Student: The target is a DUF1795 domain-containing protein from Eubacteriales. Where does the binder sit on it?

Target sequence: MFRFNRGNLAEQDFHQPNHLQKIVSEEYHLIPFQVYGVSILHPDTWQIYVNPSKSFAFHDGFAKIDRSADKHSPDQASLSLRWAKLKKETTIDEYMQEIQVQYKRKQKKNRKDRFEIVSIEPVDGLPHKAYLMHSSIRANHSVYRSFGKEETILSLQLTTYCDVTKRLVIASIASTPEDFKQKEEMYKKILFSLTCH

Starting nanobody: QVQLVESGGGLVQAGGSLRLSCAASGIRFSLYDMAWYRQDPGKQRALVARIDFAGSTDYDDSVKGRFTISRDNAKNTVHLQMNSLKPEDTAVYYCNADFFDRIFDYWGQGTQVTVSS

Structure prediction before any mutation:
């Protein structure tokens, strides 16, 4: 028996109809993760990981905010947040160009695997220059393999340059195609909640 | 065409010093995380030191306090200053460039370091 919930606490739709009929859905309450002027919303049930062997400071840091996974559930998702001071000889456009060059180069060298940028679009109307990238990776790598089968992973990445702090700030959600089919609107809401100062 | 070219290896007495250099071409160097790995005969490559594109460093415990990694984005080079060398430091040392969380990486051909007793 599962509990039905639609997200915000004020909008919980809880049904306890006749004993034999219950509807269950995954509950998401979006809460902020805030550090060094960078902020992003995430579901309150996801776990936050900071790597102690990497910098975690105003000018450089990394956090991973993941949905807990059962090895019997294909419904894994990962939110990555990176910020790094961009050296003045490097721009966000150069960063986005390098990604494109490297995807093309890797695809040429790996005929069995698939590394595809589906789209890169500038995001208009935001206070800072930003790009939204869709990508698809189908690989025989241990990073993306689960239980001996080749998996496709979709990634939605918002990359922005903060003119105030001089930082490149990158938020990325990676998950399965089936998970994205069901939760893409929530994932976009999470990504577009990013503030960088 | 991407190239990583190591130099500065050689034979040195225990307690001595060497400075390894890696010159990169064909990449936008300032966007890459750089690292030095070592390979002992018959073993797999192991991380020695890394420096990310923001300048943050990390070291294997066995070399902390003796080795220093640094980068020069203007010259597209990364360096490993190796002090207080021990015979156990004998290995082939490889330069590595990593972009986009190990999805895109490149390797040099390596430079031999030999530390004699």
């Amino acid at each position: 028996m599962f509990r039905f919930n639609r997200g915000n606490l004020a909008e919980q739709d809880f049904h306890q109809p006749n004993h034999l009929q219950k509807i269950v859905s995954e509950e998401y309450h979006l809460i902020p993760f805030q550090v060094y002027g960078v902020s992003i919303l995430h579901p309150d049930t996801w776990q936050i990981y900071v790597n102690p062997s990497k910098s975690f400071a105003f000018h450089d840091g990394f956090a991973k905010i993941d949905r807990s996974a059962d090895k019997h559930s294909p419904d894994q998702a990962s939110l990555s947040l990176r910020w790094a001071k961009l050296k003045k000889e490097t721009t966000i456009d150069e960063y986005m160009q390098e990604i494109q060059v490297q995807y093309k180069r890797k695809q040429k060298k790996n005929r069995k695997d698939r590394f595809e940028i589906v789209s890169i679009e500038p995001v208009d109307g935001l206070p800072h220059k930003a790009y939204l990238m869709h990508s698809s990776i189908r690989a025989n790598h241990s990073v993306y393999r689960s239980f001996g089968k080749e998996e496709t992973i979709l990634s939605l990445q918002l990359t922005t340059y903060c003119d105030v702090t001089k930082r490149l700030v990158i938020a990325s959600i990676a998950s399965t195609p089936e998970d994205f089919k069901q939760k893409e609107e929530m994932y976009k809401k999470i990504l577009f909640s990013l503030t960088c100062h | 065409q991407v190239q990583l070219v190591e130099s500065g290896g050689g034979l040195v007495q225990a307690g001595g010093s060497l400075r390894l250099s890696c010159a990169a071409s064909g990449i936008r160097f300032s966007l890459y995380d750089m690292a030095w790995y070592r390979q002992d005969p018959g073993k797999q490559r192991a991380l020695v030191a890394r420096i990310d594109f923001a300048g943050s460093t990390d070291y294997d415990d066995s070399v902390k306090g003796r080795f220093t990694i640094s980068r020069d984005n203007a010259k597209n080079t990364v360096h490993l200053q190796m002090n207080s060398l021990k015979p156990e430091d004998t290995a082939v040392y490889y330069c590595n460039a990593d972009f986009f969380d190990r999805i895109f990486d490149y390797w040099g051909q390596g430079t031999q370091v030999t530390v004699s007793s």

Tutor: Against a helix running through target Glu94 to Lys106, and on neighbouring strands and loops. All structures and outcomes here are computed predictions, with nothing measured experimentally. Numbering is sequential along each chain, without an antibody scheme.

Student: What does I103L in the binder's CDR3 do?

Tutor: Computed binding goes up, and this mutant becomes the current lead. Leucine keeps isoleucine's backbone hydrogen bond to target Lys106 and now rests against target Tyr103 and Ile137. Its different branching probably suits that hydrophobic patch, although binder Phe100 loses contact with the tyrosine.

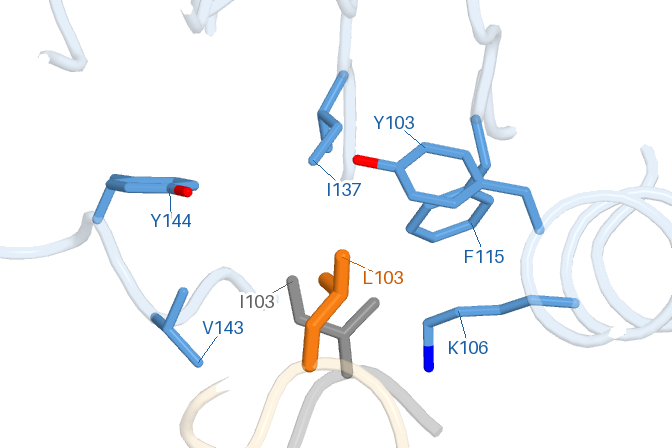
I103L near target Tyr103, Lys106 and Ile137, with the old side chain gray, the new one orange and target residues blue. Here and below, any dashes link polar atoms that lie close in one sampled model; the text counts only contacts that most of the models share.

Student: And D101L, in the same loop?

Tutor: It is strongly disfavored by the calculation. Aspartate lies against target Phe62, which might seem to invite leucine, but the mutant has no reliable placement. A polar or charged group may be needed here.

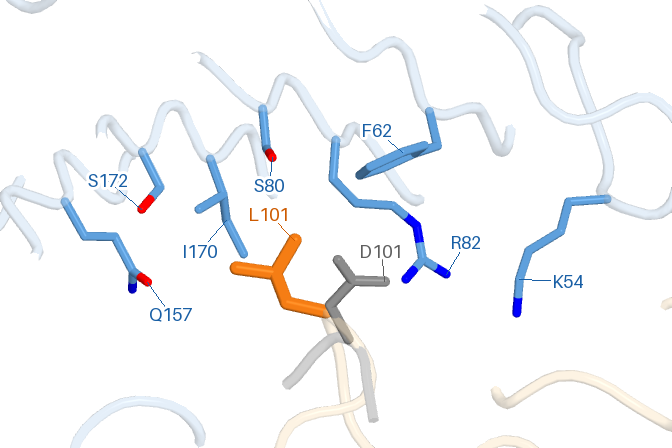
D101L beside target Lys54, Phe62 and Arg82.

Student: How does R28Y in CDR1 fare?

Tutor: It underperforms badly in silico. Tyrosine still touches target Glu94 and Glu98, but a hydrogen bond replaces arginine's salt bridge to Glu94. This mutant alone cannot separate losing the charge from adding a bulky ring.

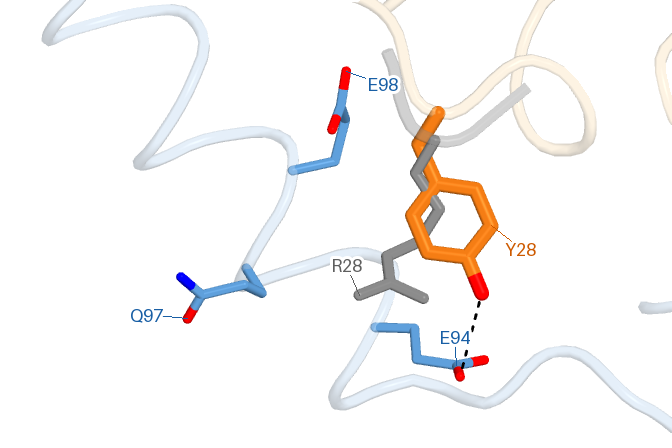
R28Y with target Glu94, Gln97 and Glu98.

Student: What about F99H in CDR3?

Tutor: Computed binding drops sharply. Phenylalanine nestles among target Tyr95, Glu98, Ile99 and Gln102, while histidine yields no dependable complex. A smaller, more polar ring probably fits this helix face poorly.

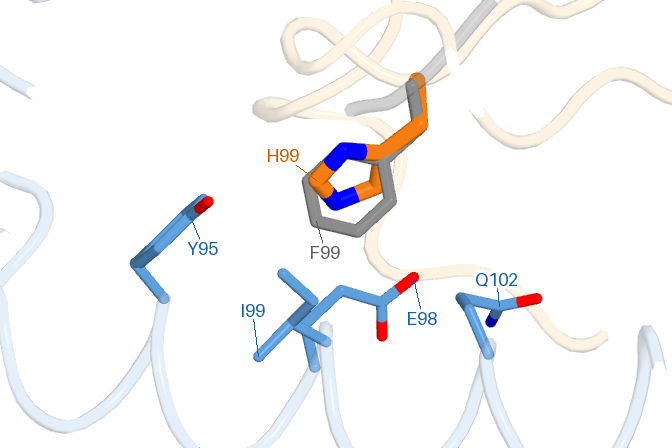
F99H among target Tyr95, Glu98, Ile99 and Gln102.

Student: And S30H in CDR1?

Tutor: It is inferior by the score. Serine's hydrogen bond to target Thr90 gives way to one from histidine to target Glu94, apparently a poorer exchange.

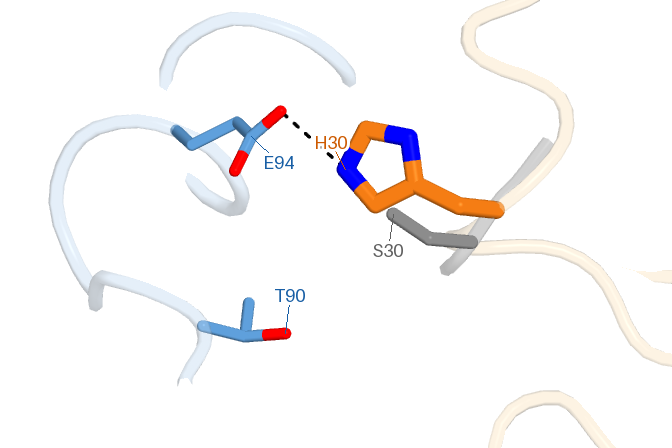
S30H near target Thr90 and Glu94.

Student: What happens with F104V in CDR3?

Tutor: The calculation heavily disfavors it. Phenylalanine covers target Gln102, Tyr103 and Lys106. Valine is probably too short to span them, though the mutant's position is too uncertain to tell.

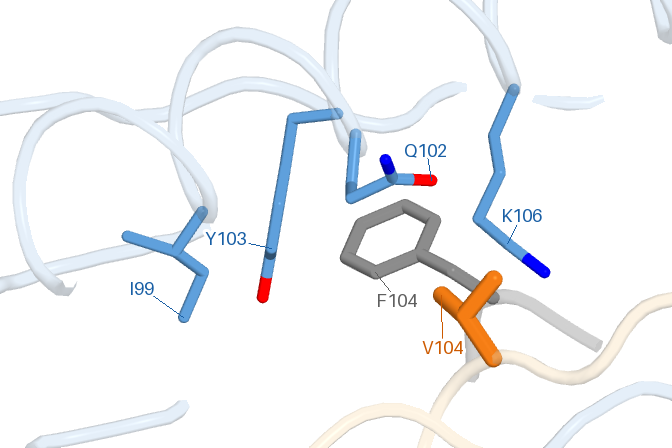
F104V facing target Gln102, Tyr103 and Lys106.

Student: How about Y32H in CDR1?

Tutor: Computed binding goes far down. Tyrosine hydrogen-bonds to target Glu98 and Gln102 and leans on Glu98; histidine keeps only the Gln102 bond, perhaps for lack of reach. CDR3 contacts shift too: some form, but binder Leu103 loses its backbone bond to target Lys106 and its contact with target Ile137.

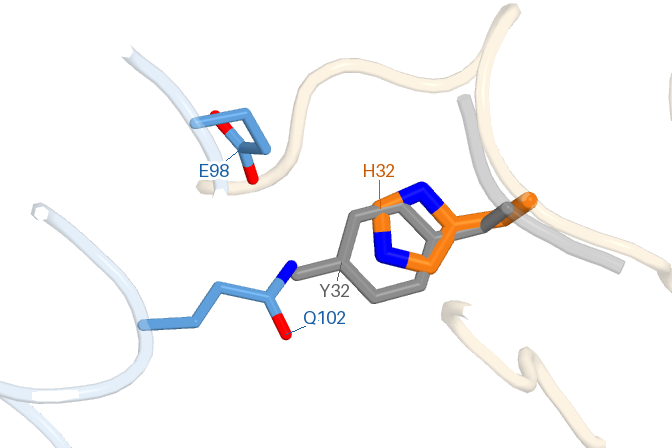
Y32H beside target Glu98 and Gln102.

Student: And L31W, next door?

Tutor: It is far inferior by the score. Leucine fits against target Thr90, Tyr95 and Glu98. Tryptophan reaches target Leu86 and Leu168 but leaves Glu98, and binder Ser30 loses its bond to Thr90. The added bulk seems to disturb the loop's seating.

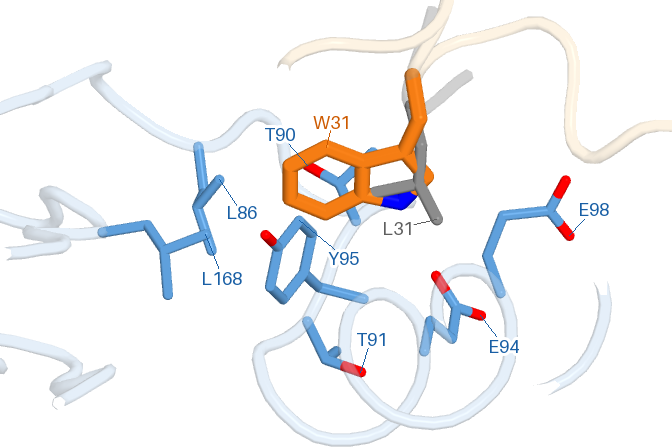
L31W among target Leu86, Thr90, Tyr95, Glu98 and Leu168.

Student: What does F104L give?

Tutor: A large fall in computed binding. Like valine, leucine produces no trustworthy arrangement. Together they suggest that the surface at target Gln102, Tyr103 and Lys106 needs a broad aromatic ring, and hydrophobicity alone is insufficient.

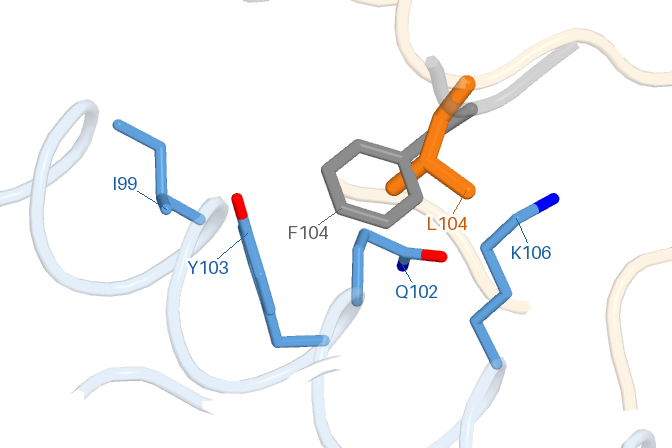
F104L laid onto the earlier design's pose, near target Gln102, Tyr103 and Lys106.

Student: And I27Y in CDR1?

Tutor: It greatly underperforms in silico. Isoleucine only grazes target Glu98 and Gln102, yet the mutant cannot be placed with confidence. The contacts don't explain this; perhaps isoleucine supports the loop's shape.

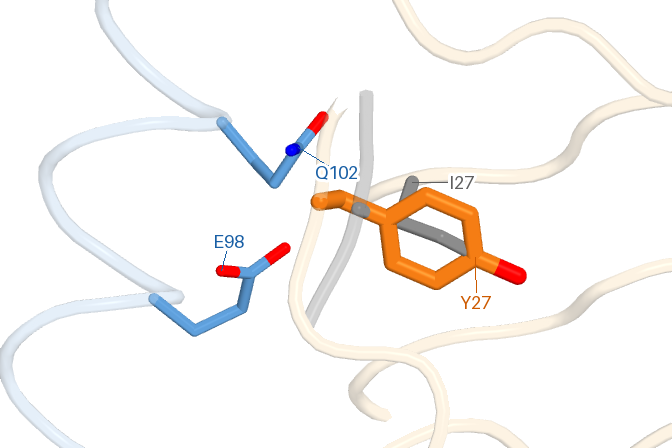
I27Y overlaid on the earlier design's pose, near target Glu98 and Gln102.

Student: What about L31R?

Tutor: It is strongly disfavored by the calculation, with no convincing complex. Despite nearby target glutamates, leucine's niche beside target Tyr95 seems to prefer a compact hydrophobic group to a long, charged one.

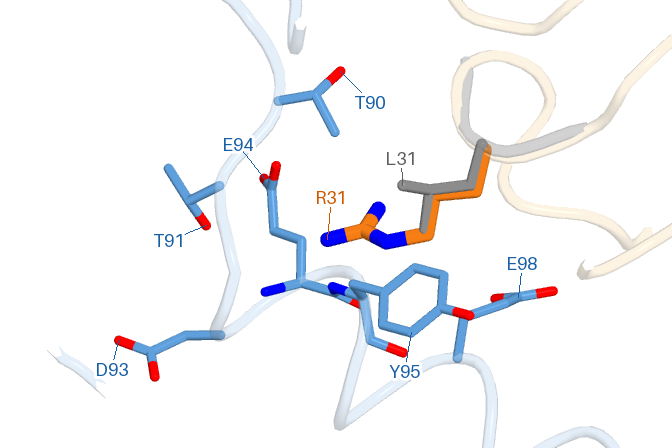
L31R superimposed on the earlier design's pose, near target Thr90, Glu94, Tyr95 and Glu98.

Student: How does R28N compare?

Tutor: Computed binding is essentially unchanged, and the current lead keeps arginine. Asparagine retains contact with target Glu98 but gives up the Glu94 salt bridge. That bridge therefore looks dispensable, and tyrosine's penalty more likely reflects its ring than the lost charge.

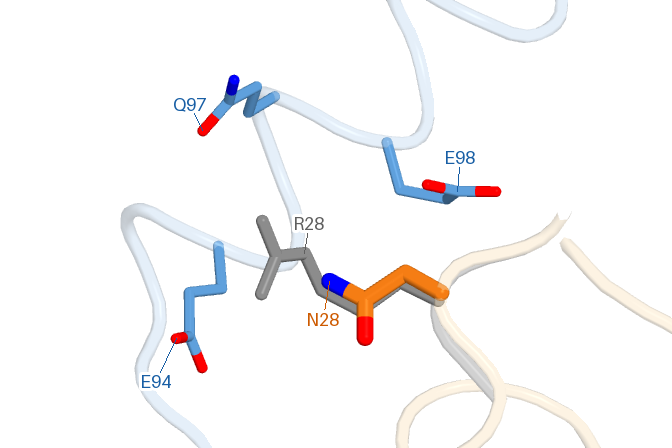
R28N with target Glu94, Gln97 and Glu98.

Student: What does A54G in CDR2 do?

Tutor: It outperforms in silico and joins I103L in the current lead. Alanine presses on target Lys85, whereas glycine merely brushes Lys85 and Lys87. Meanwhile, binder Arg50 gains a hydrogen bond to the backbone of target Ser53, and binder Ser56 meets target Asp60. Removing the methyl may let the loop settle better.

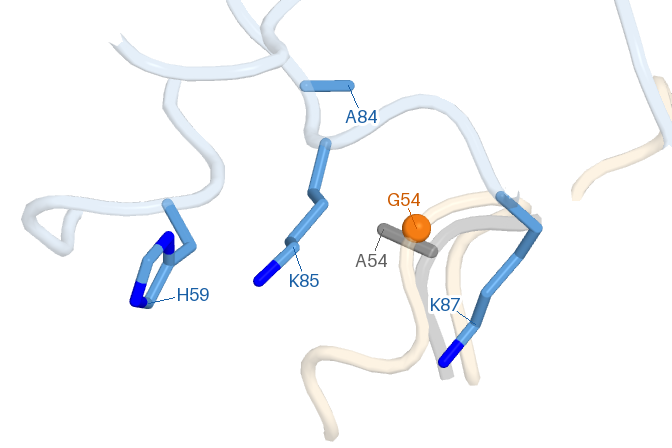
A54G near target His59, Ala84, Lys85 and Lys87.

Student: And D105R in CDR3?

Tutor: It is superior by the score, so the current lead takes this mutation too. Neither side chain holds a lasting target contact. Elsewhere, binder Gly54 gains a backbone hydrogen bond to target Asp60, binder Asp52 eases off that residue, and binder Phe100 regains target Tyr103. The benefit looks indirect, and its cause is unclear.

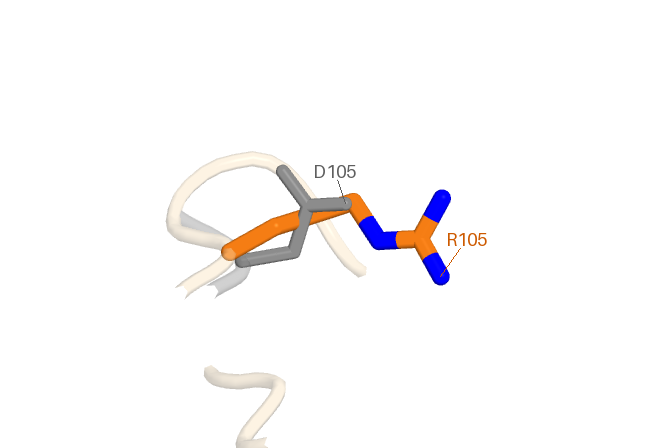
D105R, with no target residue close enough to be drawn.

Student: What if G54A restores the alanine?

Tutor: Computed binding goes down steeply, so glycine stays. The backbone bond to target Asp60 disappears, as do the links from binder Arg50, Phe53 and Ser56 to target Ser53, Arg82 and His59, respectively. This supports the idea that even a methyl hinders CDR2's fit.

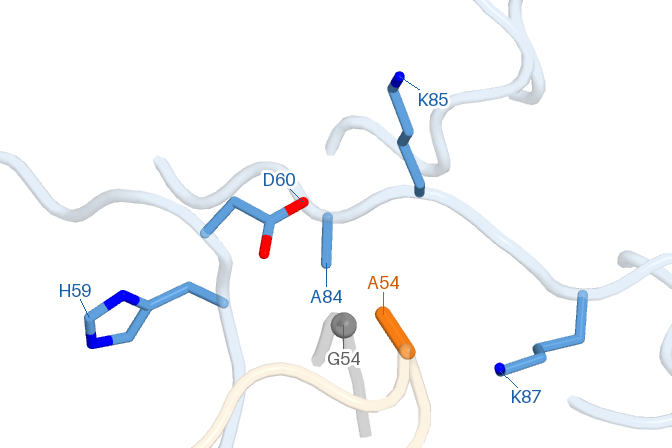
G54A beside target His59, Asp60, Lys85 and Lys87.

Student: And D52T in CDR2?

Tutor: It underperforms the current lead in silico. Aspartate hydrogen-bonds to target Ser55 but sits near the like-charged target Asp60. Threonine removes that repulsion and bonds to Asp60 itself. However, binder Gly54 and Arg50 lose their hydrogen bonds, and binder Phe53 leaves target Arg82, which probably outweighs the local gain.

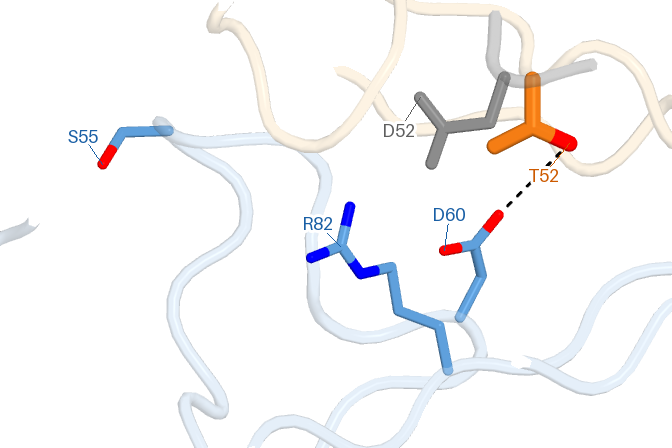
D52T near target Ser55, Asp60 and Arg82.

Student: Which design is best overall?

Tutor: I103L/A54G/D105R, whose computed binding is far above the start's, with a confidently predicted interface.

Final sequence: QVQLVESGGGLVQAGGSLRLSCAASGIRFSLYDMAWYRQDPGKQRALVARIDFGGSTDYDDSVKGRFTISRDNAKNTVHLQMNSLKPEDTAVYYCNADFFDRLFRYWGQGTQVTVSS

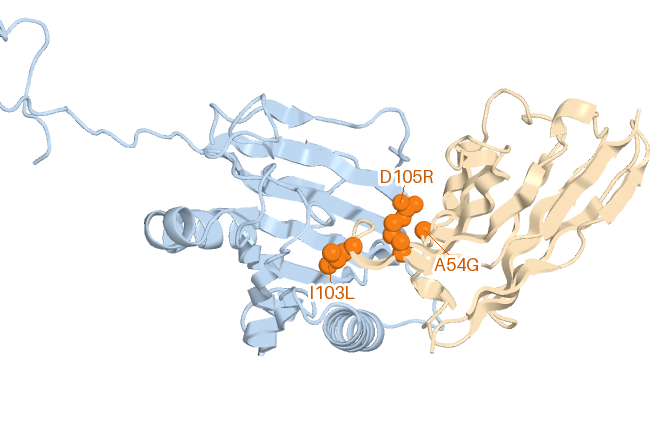
The whole final complex, target pale blue and binder pale orange, with side chains that differ from the start as orange spheres.

Student: So what does this target want from a binder?

Tutor: The predictions favor closely fitted hydrophobic side chains along its helix: leucines at binder positions 31 and 103, and phenylalanines at 99 and 104. Binder Phe53 and Phe100 also pack into the interface, though neither is varied here. Around this core, hydroxyls are favored, with binder Ser30 bonding to target Thr90, and binder Tyr32 to target Glu98 and Gln102.

In CDR2, the predictions prefer Gly54 and Asp52, within a polar network around target Ser55 and Asp60. They also favor binder Ile27, Arg105 and Asp101, the last forming a salt bridge with target Lys54 in the final model. Binder position 28 accepts arginine or asparagine.

On the binder, the calculation argues against bulky rings at 27, 28, 30 and 31, arginine at 31, histidine at 32 or 99, leucine at 101, smaller aliphatic groups at 104, threonine at 52, and even a methyl at 54.